Editing an antibody against a bacterial M48 metallopeptidase

The target was a bacterial metallopeptidase of the M48 family, possibly a single domain of a larger protein.

Target sequence: MNNFCKAAAVEAFKAYFTTKGQQRFGDRVNHFAPKVGVRITGIKIKDLGFRWASCGTSGVLNFHWACMMAPLKIIDYIVVHELCHLHQRNHSDRFWNEVDKVMPDYAERKEWLRKHGASLTL

The binder was an antibody Fv, with its heavy and light chains each numbered sequentially.

Starting design: VH: QVQLQQSGAELVKPGASVKLSCKASGYTFTGYSMNWVRQRPEQGLEWIGWIFPRNGRTQYNEKFKGKATLTTDTSSSTAYMQLSRLTSEDSAVYFCAREESVSYFAYWGQGTLVTVSA VL: DIVMTQSPATLSVTPGDRVSLSCRASQSIEANLHWYQQKSHESPRLLIKYASSRLSGIPSRFSGSGSGSDFTLSINSVEPEDVGVYYCQNLDDGIFTFGAGTKLELK

Folding the sequences together gives this model.
């Protein structure tokens, strides 16, 4: 497969996952946001390079398109993590206590991301 | 079951104010934003604003700033909308609707008719 | 501000017809587009979320498609109970916007 065919295929996958990501992350945020006790202002599916997600100052959550290739348990962890940033901006003990209230097995999911997160590429 | 029960019809004079209520049940009231939507006779849906009961934060459609004021009472799981300085153009059905935390309204109240008549 | 334009304004149909209702956004909204049905004297009812995801309990004759700025609600065999007004809706940066609606009526 020549470089033009490979680049076109990657862009098609990005477009597909960006579109499907609105629904998937929207549904998971809808499930978890009430449990965390926060309101967001929107969700965007973007190319964040090596970051998986971010939380903007206005309350918009950004998710990296390739996170769609992760197991649902990992997607849910990423969602809860970003929602908890609306309570605590840094990764203090308070932040992890907020995560633990909603997702007691978060450490297992965090470790999966540490080991396998770089493989969420094409 | 999620239910949104709205207050009864209102007949008011121009220049007056009215306070509409939307009593929620079947879910954790503080976990979801409550939205208000206007529908004038034979017309479409117009979003008015939202309130998040946990912290009282609001956002309004610019068209309704100064017209509508949103509040809640978390102890009674009730959202309120006050409409001020009413004119005949404010005659409409007003709905409350629970925002799913991202994008859309899955649960609606039955609507409250407000009629402004001299 | 995002403007949602629905067409046609009124659609007159015979039971059994396949129909398509259009919703166009003034700029790309990706898949953040939702469809509602409102029957006479009732509250709106959510039919489809995220352009194409049908809610539980909604008949399979309803389907949604599109992304970006052009969206379609299809009813593949209209039934008499489908009479009503159909609205599309978007959320962007905390602001909810409805289209003006398409009235579906029987001939």
């Amino acid at each position: 497969m020549n470089n033009f065919c490979k680049a076109a295929a990657v862009e098609a996958f990005k477009a597909y996952f960006t579109t499907k990501g609105q629904q998937r992350f929207g549904d998971r945020v809808n499930h978890f946001a009430p449990k965390v006790g926060v309101r967001i202002t929107g969700i965007k599916i973007k190319d964040l390079g090596f970051r998986w997600a971010s939380c903007g100052t206005s309350g918009v959550l950004n998710f990296h398109w390739a996170c769609m290739m992760a197991p649902l348990k990992i997607i849910d962890y990423i969602v809860v993590h970003e929602l908890c940033h609306l309570h605590q901006r840094n990764h203090s003990d308070r932040f992890w206590n907020e995560v633990d209230k909603v997702m007691p097995d978060y450490a297992e999911r965090k470790e999966w991301l540490r080991k396998h997160g770089a493989s969420l590429t094409l | 079951q999620v239910q949104l029960q709205q207050s009864g019809a209102e007949l008011v004079k121009p220049g007056a104010s009215v306070k509409l209520s939307c009593k929620a049940s079947g879910y954790t009231f503080t976990g979801y934003s409550m939205n208000w939507v206007r529908q004038r006779p034979e017309q479409g849906l117009e979003w008015i604003g939202w309130i998040f009961p946990r912290n009282g934060r609001t956002q309004y459609n610019e068209k309704f700033k100064g017209k509508a004021t949103l509040t809640t009472d978390t102890s009674s799981s009730t959202a309120y909308m006050q409409l001020s300085r009413l004119t005949s153009e404010d005659s409409a059905v007003y709905f409350c609707a629970r925002e799913e935390s991202v994008s859309y309204f899955a649960y609606w109240g039955q609507g409250t008719l407000v009629t402004v008549s001299a | 501000d995002i403007v949602m334009t629905q067409s046609p304004a009124t659609l007159s149909v015979t039971p059994g017809d396949r129909v398509s209702l259009s919703c166009r956004a003034s700029q790309s909204i990706e898949a953040n587009l939702h469809w509602y049905q409102q029957k006479s004297h009732e509250s709106p009812r959510l039919l489809i979320k995220y352009a194409s995801s049908r809610l539980s309990g909604i008949p399979s004759r309803f389907s949604g498609s599109g992304s970006g700025s052009d969206f379609t609600l299809s009813i593949n065999s209209v039934e008499p109970e489908d009479v009503g007004v159909y609205y599309c809706q978007n959320l962007d940066d905390g602001i909810f916007t409805f289209g003006a609606g398409t009235k579906l009526e029987l001939k």

The site ran along a helical stretch of the target, from Thr18 to Pro34, then through the loop from Gly37 to Gly42 and into neighbouring strands. The light chain initially met the target's Gln22, Gln23 and Asp27, while the heavy chain covered its Asn30, Pro34 and the loop around Arg39. No affinity was measured, and all structures and outcomes here were predictions. Each mutant was compared with the working design, the best found up to that point.

The first mutant carried heavy Gly31Ser, in CDR-H1, and predicted binding stayed about the same. Glycine had only grazed the target's Pro34, whereas serine packed against it. A small side chain evidently fitted beside the proline ring but added little, and the edit was set aside.

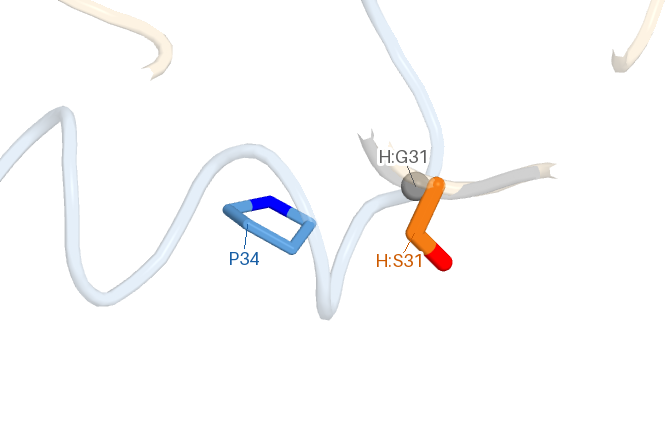
Heavy Gly31Ser beside the target's Pro34, with the old side chain gray, the new one orange and target residues blue. Only one of the repeated predictions is pictured each time, with dashes for its possible hydrogen bonds; the discussion ignores those that don't recur across predictions.

It appeared that heavy Ser101Asp, in CDR-H3, left predicted affinity far lower. Ser101 had hydrogen-bonded through its backbone to the target's Asn30, but the mutant could not be placed reliably on the target. Aspartate has the same backbone, so the trouble probably lay in its side chain, perhaps in bringing a negative charge near the target's Asp27.

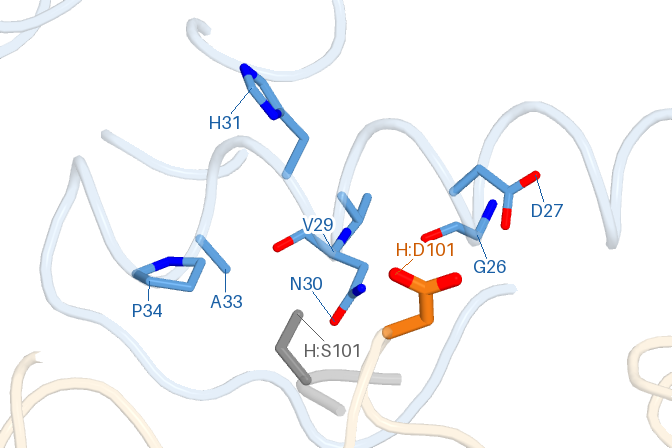
Heavy Ser101Asp laid onto the earlier pose, with target residues including Asp27, Asn30 and Pro34.

Heavy Trp50Arg, in CDR-H2, seemed to diminish modelled affinity sharply. Tryptophan had packed against the target's Arg39, and with arginine there was no dependable model of the complex. An aromatic ring is a good partner for an arginine side chain. The edit removed that surface and presumably set one positive charge against another.

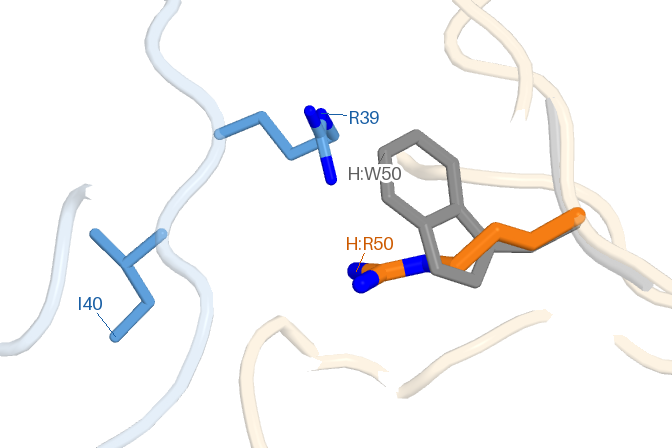
Heavy Trp50Arg with the target's Arg39 and Ile40.

With heavy Ser33Asp, in CDR-H1, predicted binding went down steeply. Serine had hydrogen-bonded to the target's Arg39, and the mutant's binding position was left uncertain. Aspartate might have been expected to form a salt bridge, but heavy Glu99 already supplied one. A second carboxylate may have been too crowded, or too costly to strip of water.

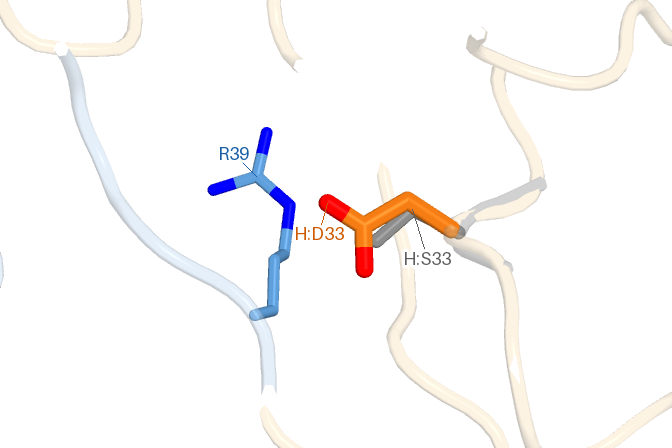
Heavy Ser33Asp laid onto the earlier pose, with the target's Arg39.

It appeared that light Ala31Lys, in CDR-L1, left computed affinity lower. Alanine had lightly brushed the target's Thr19 and Gln22, and lysine packed on Thr19. Elsewhere, light Asn32 packed on the target's Gln22, light Asp92 formed a salt bridge with its Lys44, and light Gly94 made a backbone hydrogen bond to its Thr41. These gains did not explain the decline, and the working design kept alanine.

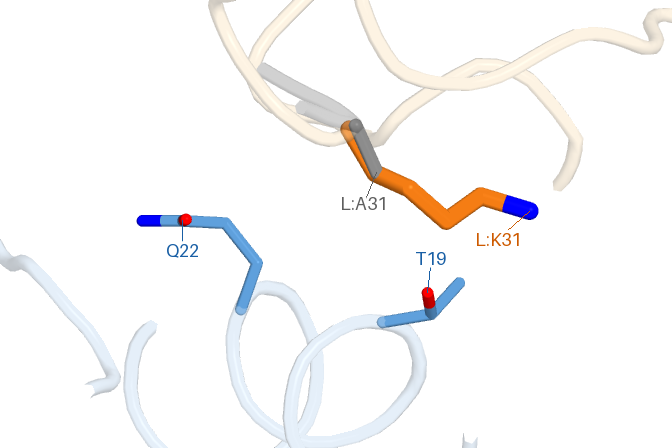
Light Ala31Lys with the target's Thr19 and Gln22.

Heavy Ser33Ala seemed to leave predicted affinity essentially intact. The hydrogen bond to the target's Arg39 disappeared, and alanine made only marginal contact with that residue. Taken with the aspartate mutant, this suggested that being small and uncharged mattered more here than the hydroxyl did. Serine was retained.

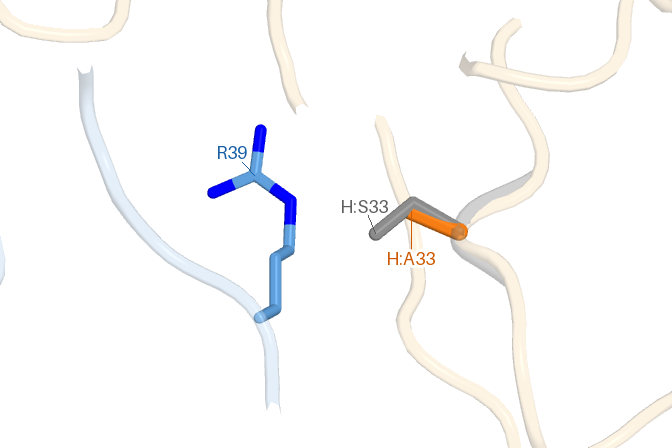
Heavy Ser33Ala with the target's Arg39.

With heavy Gly31Ala, modelled binding stayed roughly put. Like serine before it, alanine turned a glancing contact with the target's Pro34 into packing, while heavy Val102 lost its contact with the target's Gly26. The position appeared tolerant of small residues, and the working design remained unchanged.

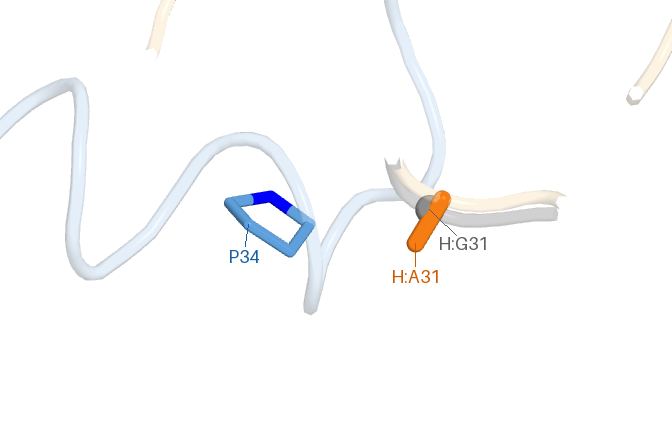
Heavy Gly31Ala with the target's Pro34.

It appeared that heavy Phe52Tyr, in CDR-H2, left predicted affinity about where it was. Both rings packed on the target's Val38 and Arg39, and tyrosine added hydrogen bonds to the backbone of Gly37 and Val38 in the same loop. Such bonds often only replace those made with water, which may be why they brought no clear benefit. Phenylalanine stayed.

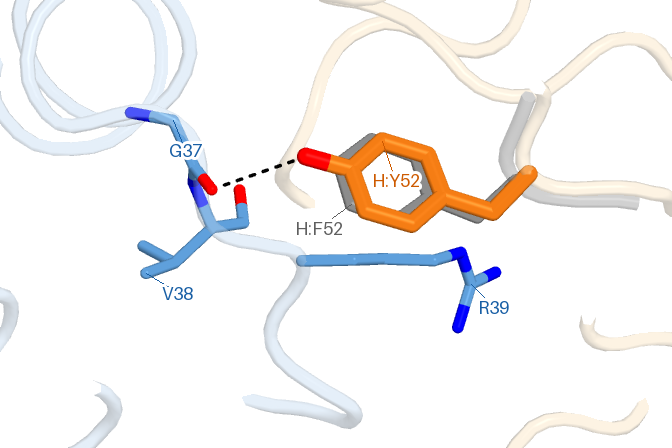
Heavy Phe52Tyr with the target's Gly37, Val38 and Arg39.

Heavy Arg54Leu in CDR-H2, together with heavy Tyr104Ile in CDR-H3, seemed to diminish computed affinity. Leucine kept arginine's packing on the target's Gly37 but could not make its hydrogen bond to that backbone. Tyr104 had skimmed the target's Asp27 and Asn30, and isoleucine skimmed only Asn30. Heavy Ser101 gained a hydrogen bond to the target's Asn30 backbone, and light Asp93 and Gly94 to its Thr41 backbone, while heavy Val102 left its Gly26. Losing polar groups may have hurt, but neither edit could be singled out, and both were dropped.

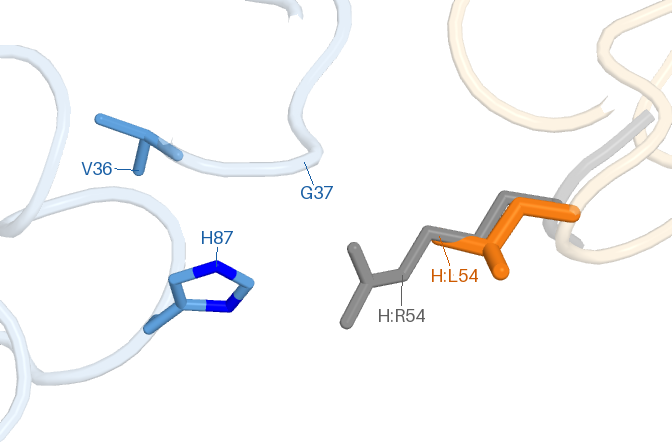
Heavy Arg54Leu with the target's Val36, Gly37 and His87.

With light Glu30Ser, in CDR-L1, predicted binding went up. Glutamate had hydrogen-bonded to the target's Gln22, whereas serine made only faint contact with its Thr18, Thr19 and Gln22. Light Asn32 now packed on Gln22, and in CDR-L3 light Asp92 paired with the target's Lys44 and light Gly94 bonded to its Thr41 backbone. Heavy Val102 lost the target's Gly26.

The shorter, neutral side chain may have let the light chain settle more comfortably. However, the same new contacts had appeared with light Ala31Lys, so they alone could not account for the gain. This mutant became the working design.

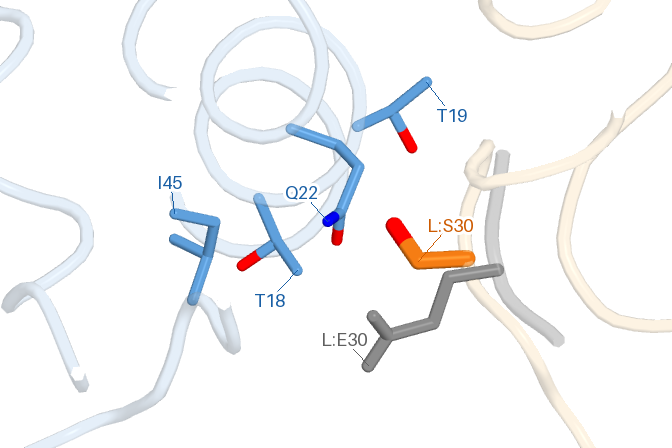
Light Glu30Ser with the target's Thr18, Thr19, Gln22 and Ile45.

It appeared that light Tyr50Ser, in CDR-L2, left modelled affinity far lower. Tyrosine had lain across the target's Gln22, Gln23 and Gly26. Serine kept both glutamines and made a backbone hydrogen bond to Gln23, but did not reach Gly26. Light Ser53 exchanged its hydrogen bond to the target's Gln23 for packing, light Ser52 took up a bond there, and light Ala31 packed on the target's Thr19. Glycine leaves a hollow on a helix, and these small contacts apparently could not replace a broad ring covering it.

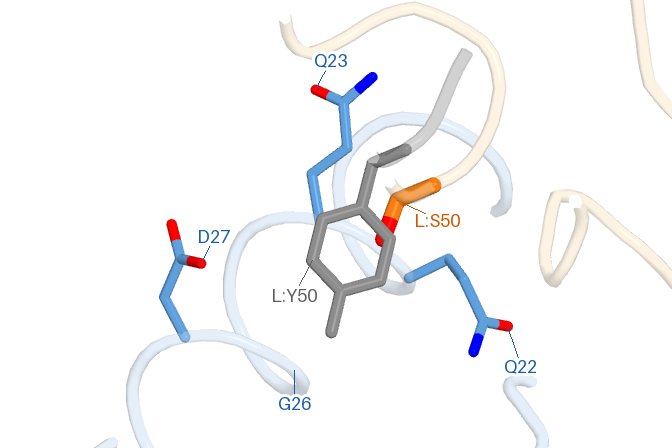
Light Tyr50Ser with the target's Gln22, Gln23, Gly26 and Asp27.

Heavy Tyr32Asp in CDR-H1, combined with light Ser53Tyr in CDR-L2, seemed to reduce predicted affinity. Heavy Tyr32 had packed on the target's Pro34, while aspartate merely brushed its Asn30. The new light-chain tyrosine traded serine's hydrogen bond to the target's Gln23 for packing and bonded to its Lys20, and light Ala31 packed on its Thr19. Losing the ring against proline was a plausible cause, although the two edits were not separated. Neither was kept.

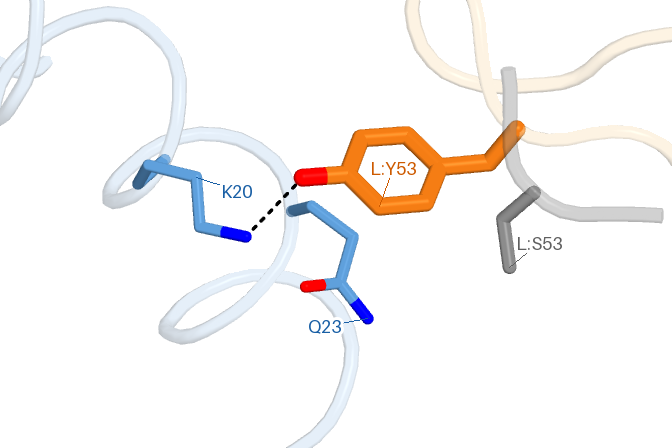
Light Ser53Tyr with the target's Lys20 and Gln23.

With heavy Val102Asp, in CDR-H3, computed binding fell a long way. In the working design valine packed on the target's Ile40, but the mutant yielded no trustworthy arrangement of the two proteins. A carboxylate facing isoleucine would lose water without gaining a partner, a likely reason for the poor result.

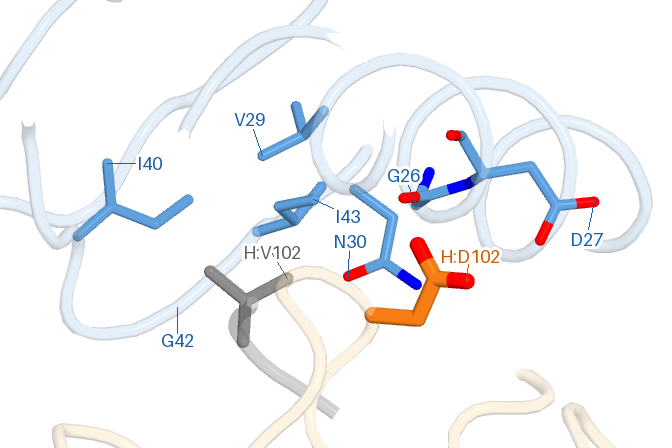
Heavy Val102Asp laid onto the earlier pose, with target residues including Val29, Ile40 and Ile43.

It appeared that heavy Phe52Gln left predicted affinity much lower. Phenylalanine had by now spanned the target's Gly37, Val38 and Arg39, and glutamine retained only Arg39. Since tyrosine had been tolerated, the position seemed to need a flat aromatic surface against the loop, which a flexible amide could not provide.

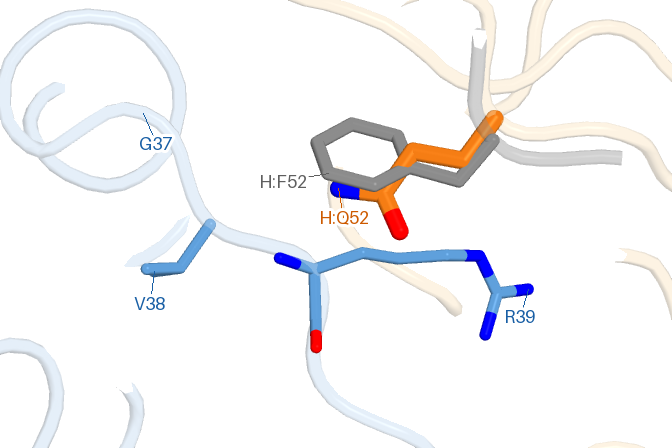
Heavy Phe52Gln with the target's Gly37, Val38 and Arg39.

Heavy Ser33Tyr together with light Tyr50Val seemed to diminish modelled affinity greatly. The original residues had, respectively, hydrogen-bonded to the target's Arg39 and covered its Gln22, Gln23 and Gly26. The mutant had no credible placement on the target. Either edit could have been responsible, since one put bulk where only small residues had served and the other removed a ring whose loss had already been costly.

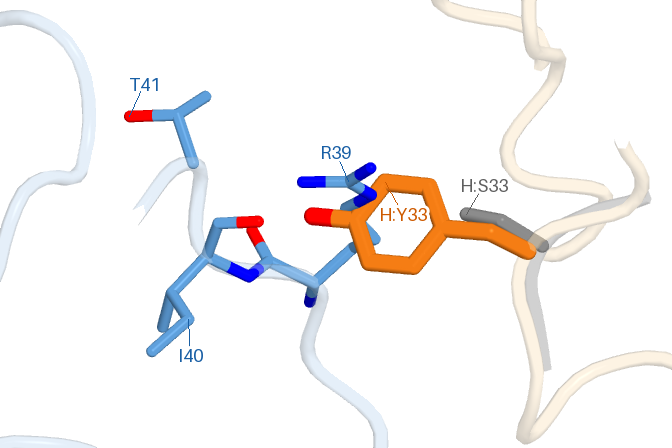
Heavy Ser33Tyr laid onto the earlier pose, with the target's Arg39, Ile40 and Thr41.

With heavy Val102Ala, predicted binding rose. Valine had packed on the target's Ile40, and alanine packed on both Ile40 and Thr41. A smaller side chain reaching more of the loop suggested a closer fit once valine's branches were gone. Unlike aspartate, alanine also kept the contact nonpolar. The edit joined light Glu30Ser in the working design.

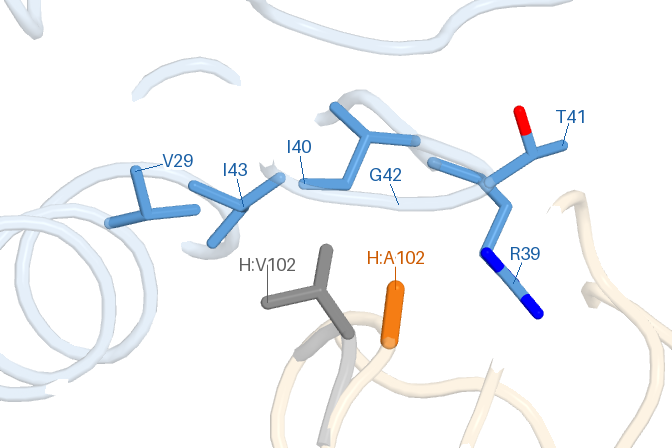
Heavy Val102Ala with target residues including Val29, Ile40 and Thr41.

It appeared that heavy Gly31Ser, combined with heavy Glu99Asp in CDR-H3, left computed affinity higher. Serine again packed on the target's Pro34, where glycine had scarcely reached. Aspartate preserved glutamate's salt bridge to the target's Arg39, and heavy Ser33 gained packing on that arginine. The shorter acid may have drawn Arg39 closer. Gly31Ser alone had made little difference in an earlier background, but Glu99Asp was never tried alone, so the gain belonged to the pair. Both were carried forward.

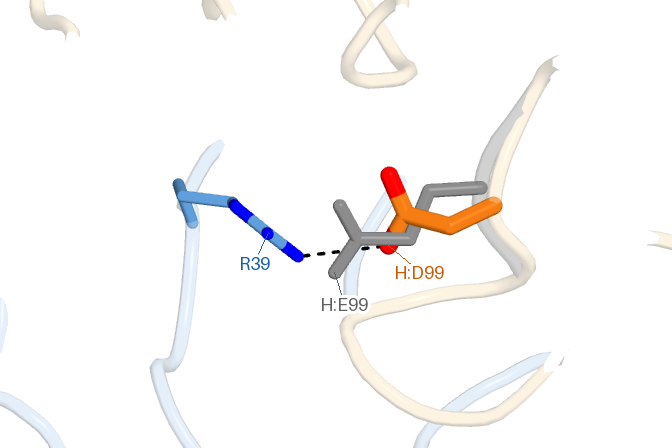
Heavy Glu99Asp with the target's Arg39.

This mutant was the best design overall, combining light Glu30Ser with heavy Gly31Ser, Glu99Asp and Val102Ala. It was predicted to bind far better than the starting design, and its interface was modelled with confidence.

Final design: VH: QVQLQQSGAELVKPGASVKLSCKASGYTFTSYSMNWVRQRPEQGLEWIGWIFPRNGRTQYNEKFKGKATLTTDTSSSTAYMQLSRLTSEDSAVYFCARDESASYFAYWGQGTLVTVSA VL: DIVMTQSPATLSVTPGDRVSLSCRASQSISANLHWYQQKSHESPRLLIKYASSRLSGIPSRFSGSGSGSDFTLSINSVEPEDVGVYYCQNLDDGIFTFGAGTKLELK

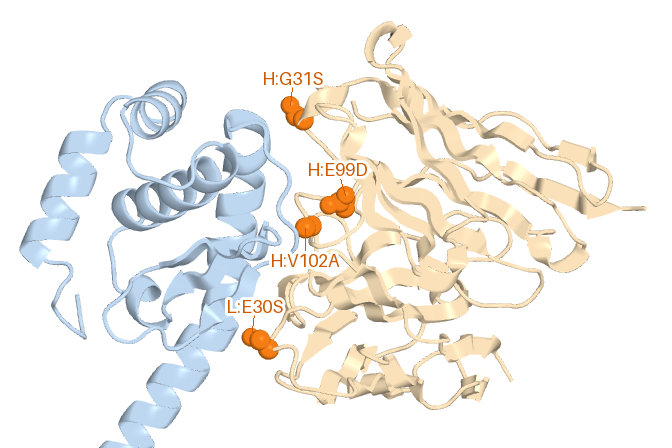
The whole final complex, with the target pale blue, the binder pale orange and side chains that differ from the start as orange spheres.

The predictions favored a binder that enclosed the target's Arg39 and its loop, using tryptophan at heavy 50, phenylalanine or tyrosine at heavy 52, an acid at heavy 99 and a small neutral residue at heavy 33. Against the target's Ile40 and Thr41, they preferred a small nonpolar residue at heavy 102. Along the target's helix, they favored tyrosine at light 50 over Gln22, Gln23 and Gly26, and serine over glutamate at light 30. The best model also retained heavy Tyr32 on the target's Pro34, with salt bridges from light Lys49 to its Asp27 and from light Asp92 to its Lys44, although none of these was tested alone.

The predictions disfavored aspartate at heavy 33, 101 or 102, arginine at heavy 50, lysine at light 31, and loss of the rings at heavy 52 or light 50. In these models, extra hydrogen bonds were a poor guide to improvement, and the gains came from keeping the aromatic contacts while mostly shortening the side chains around them.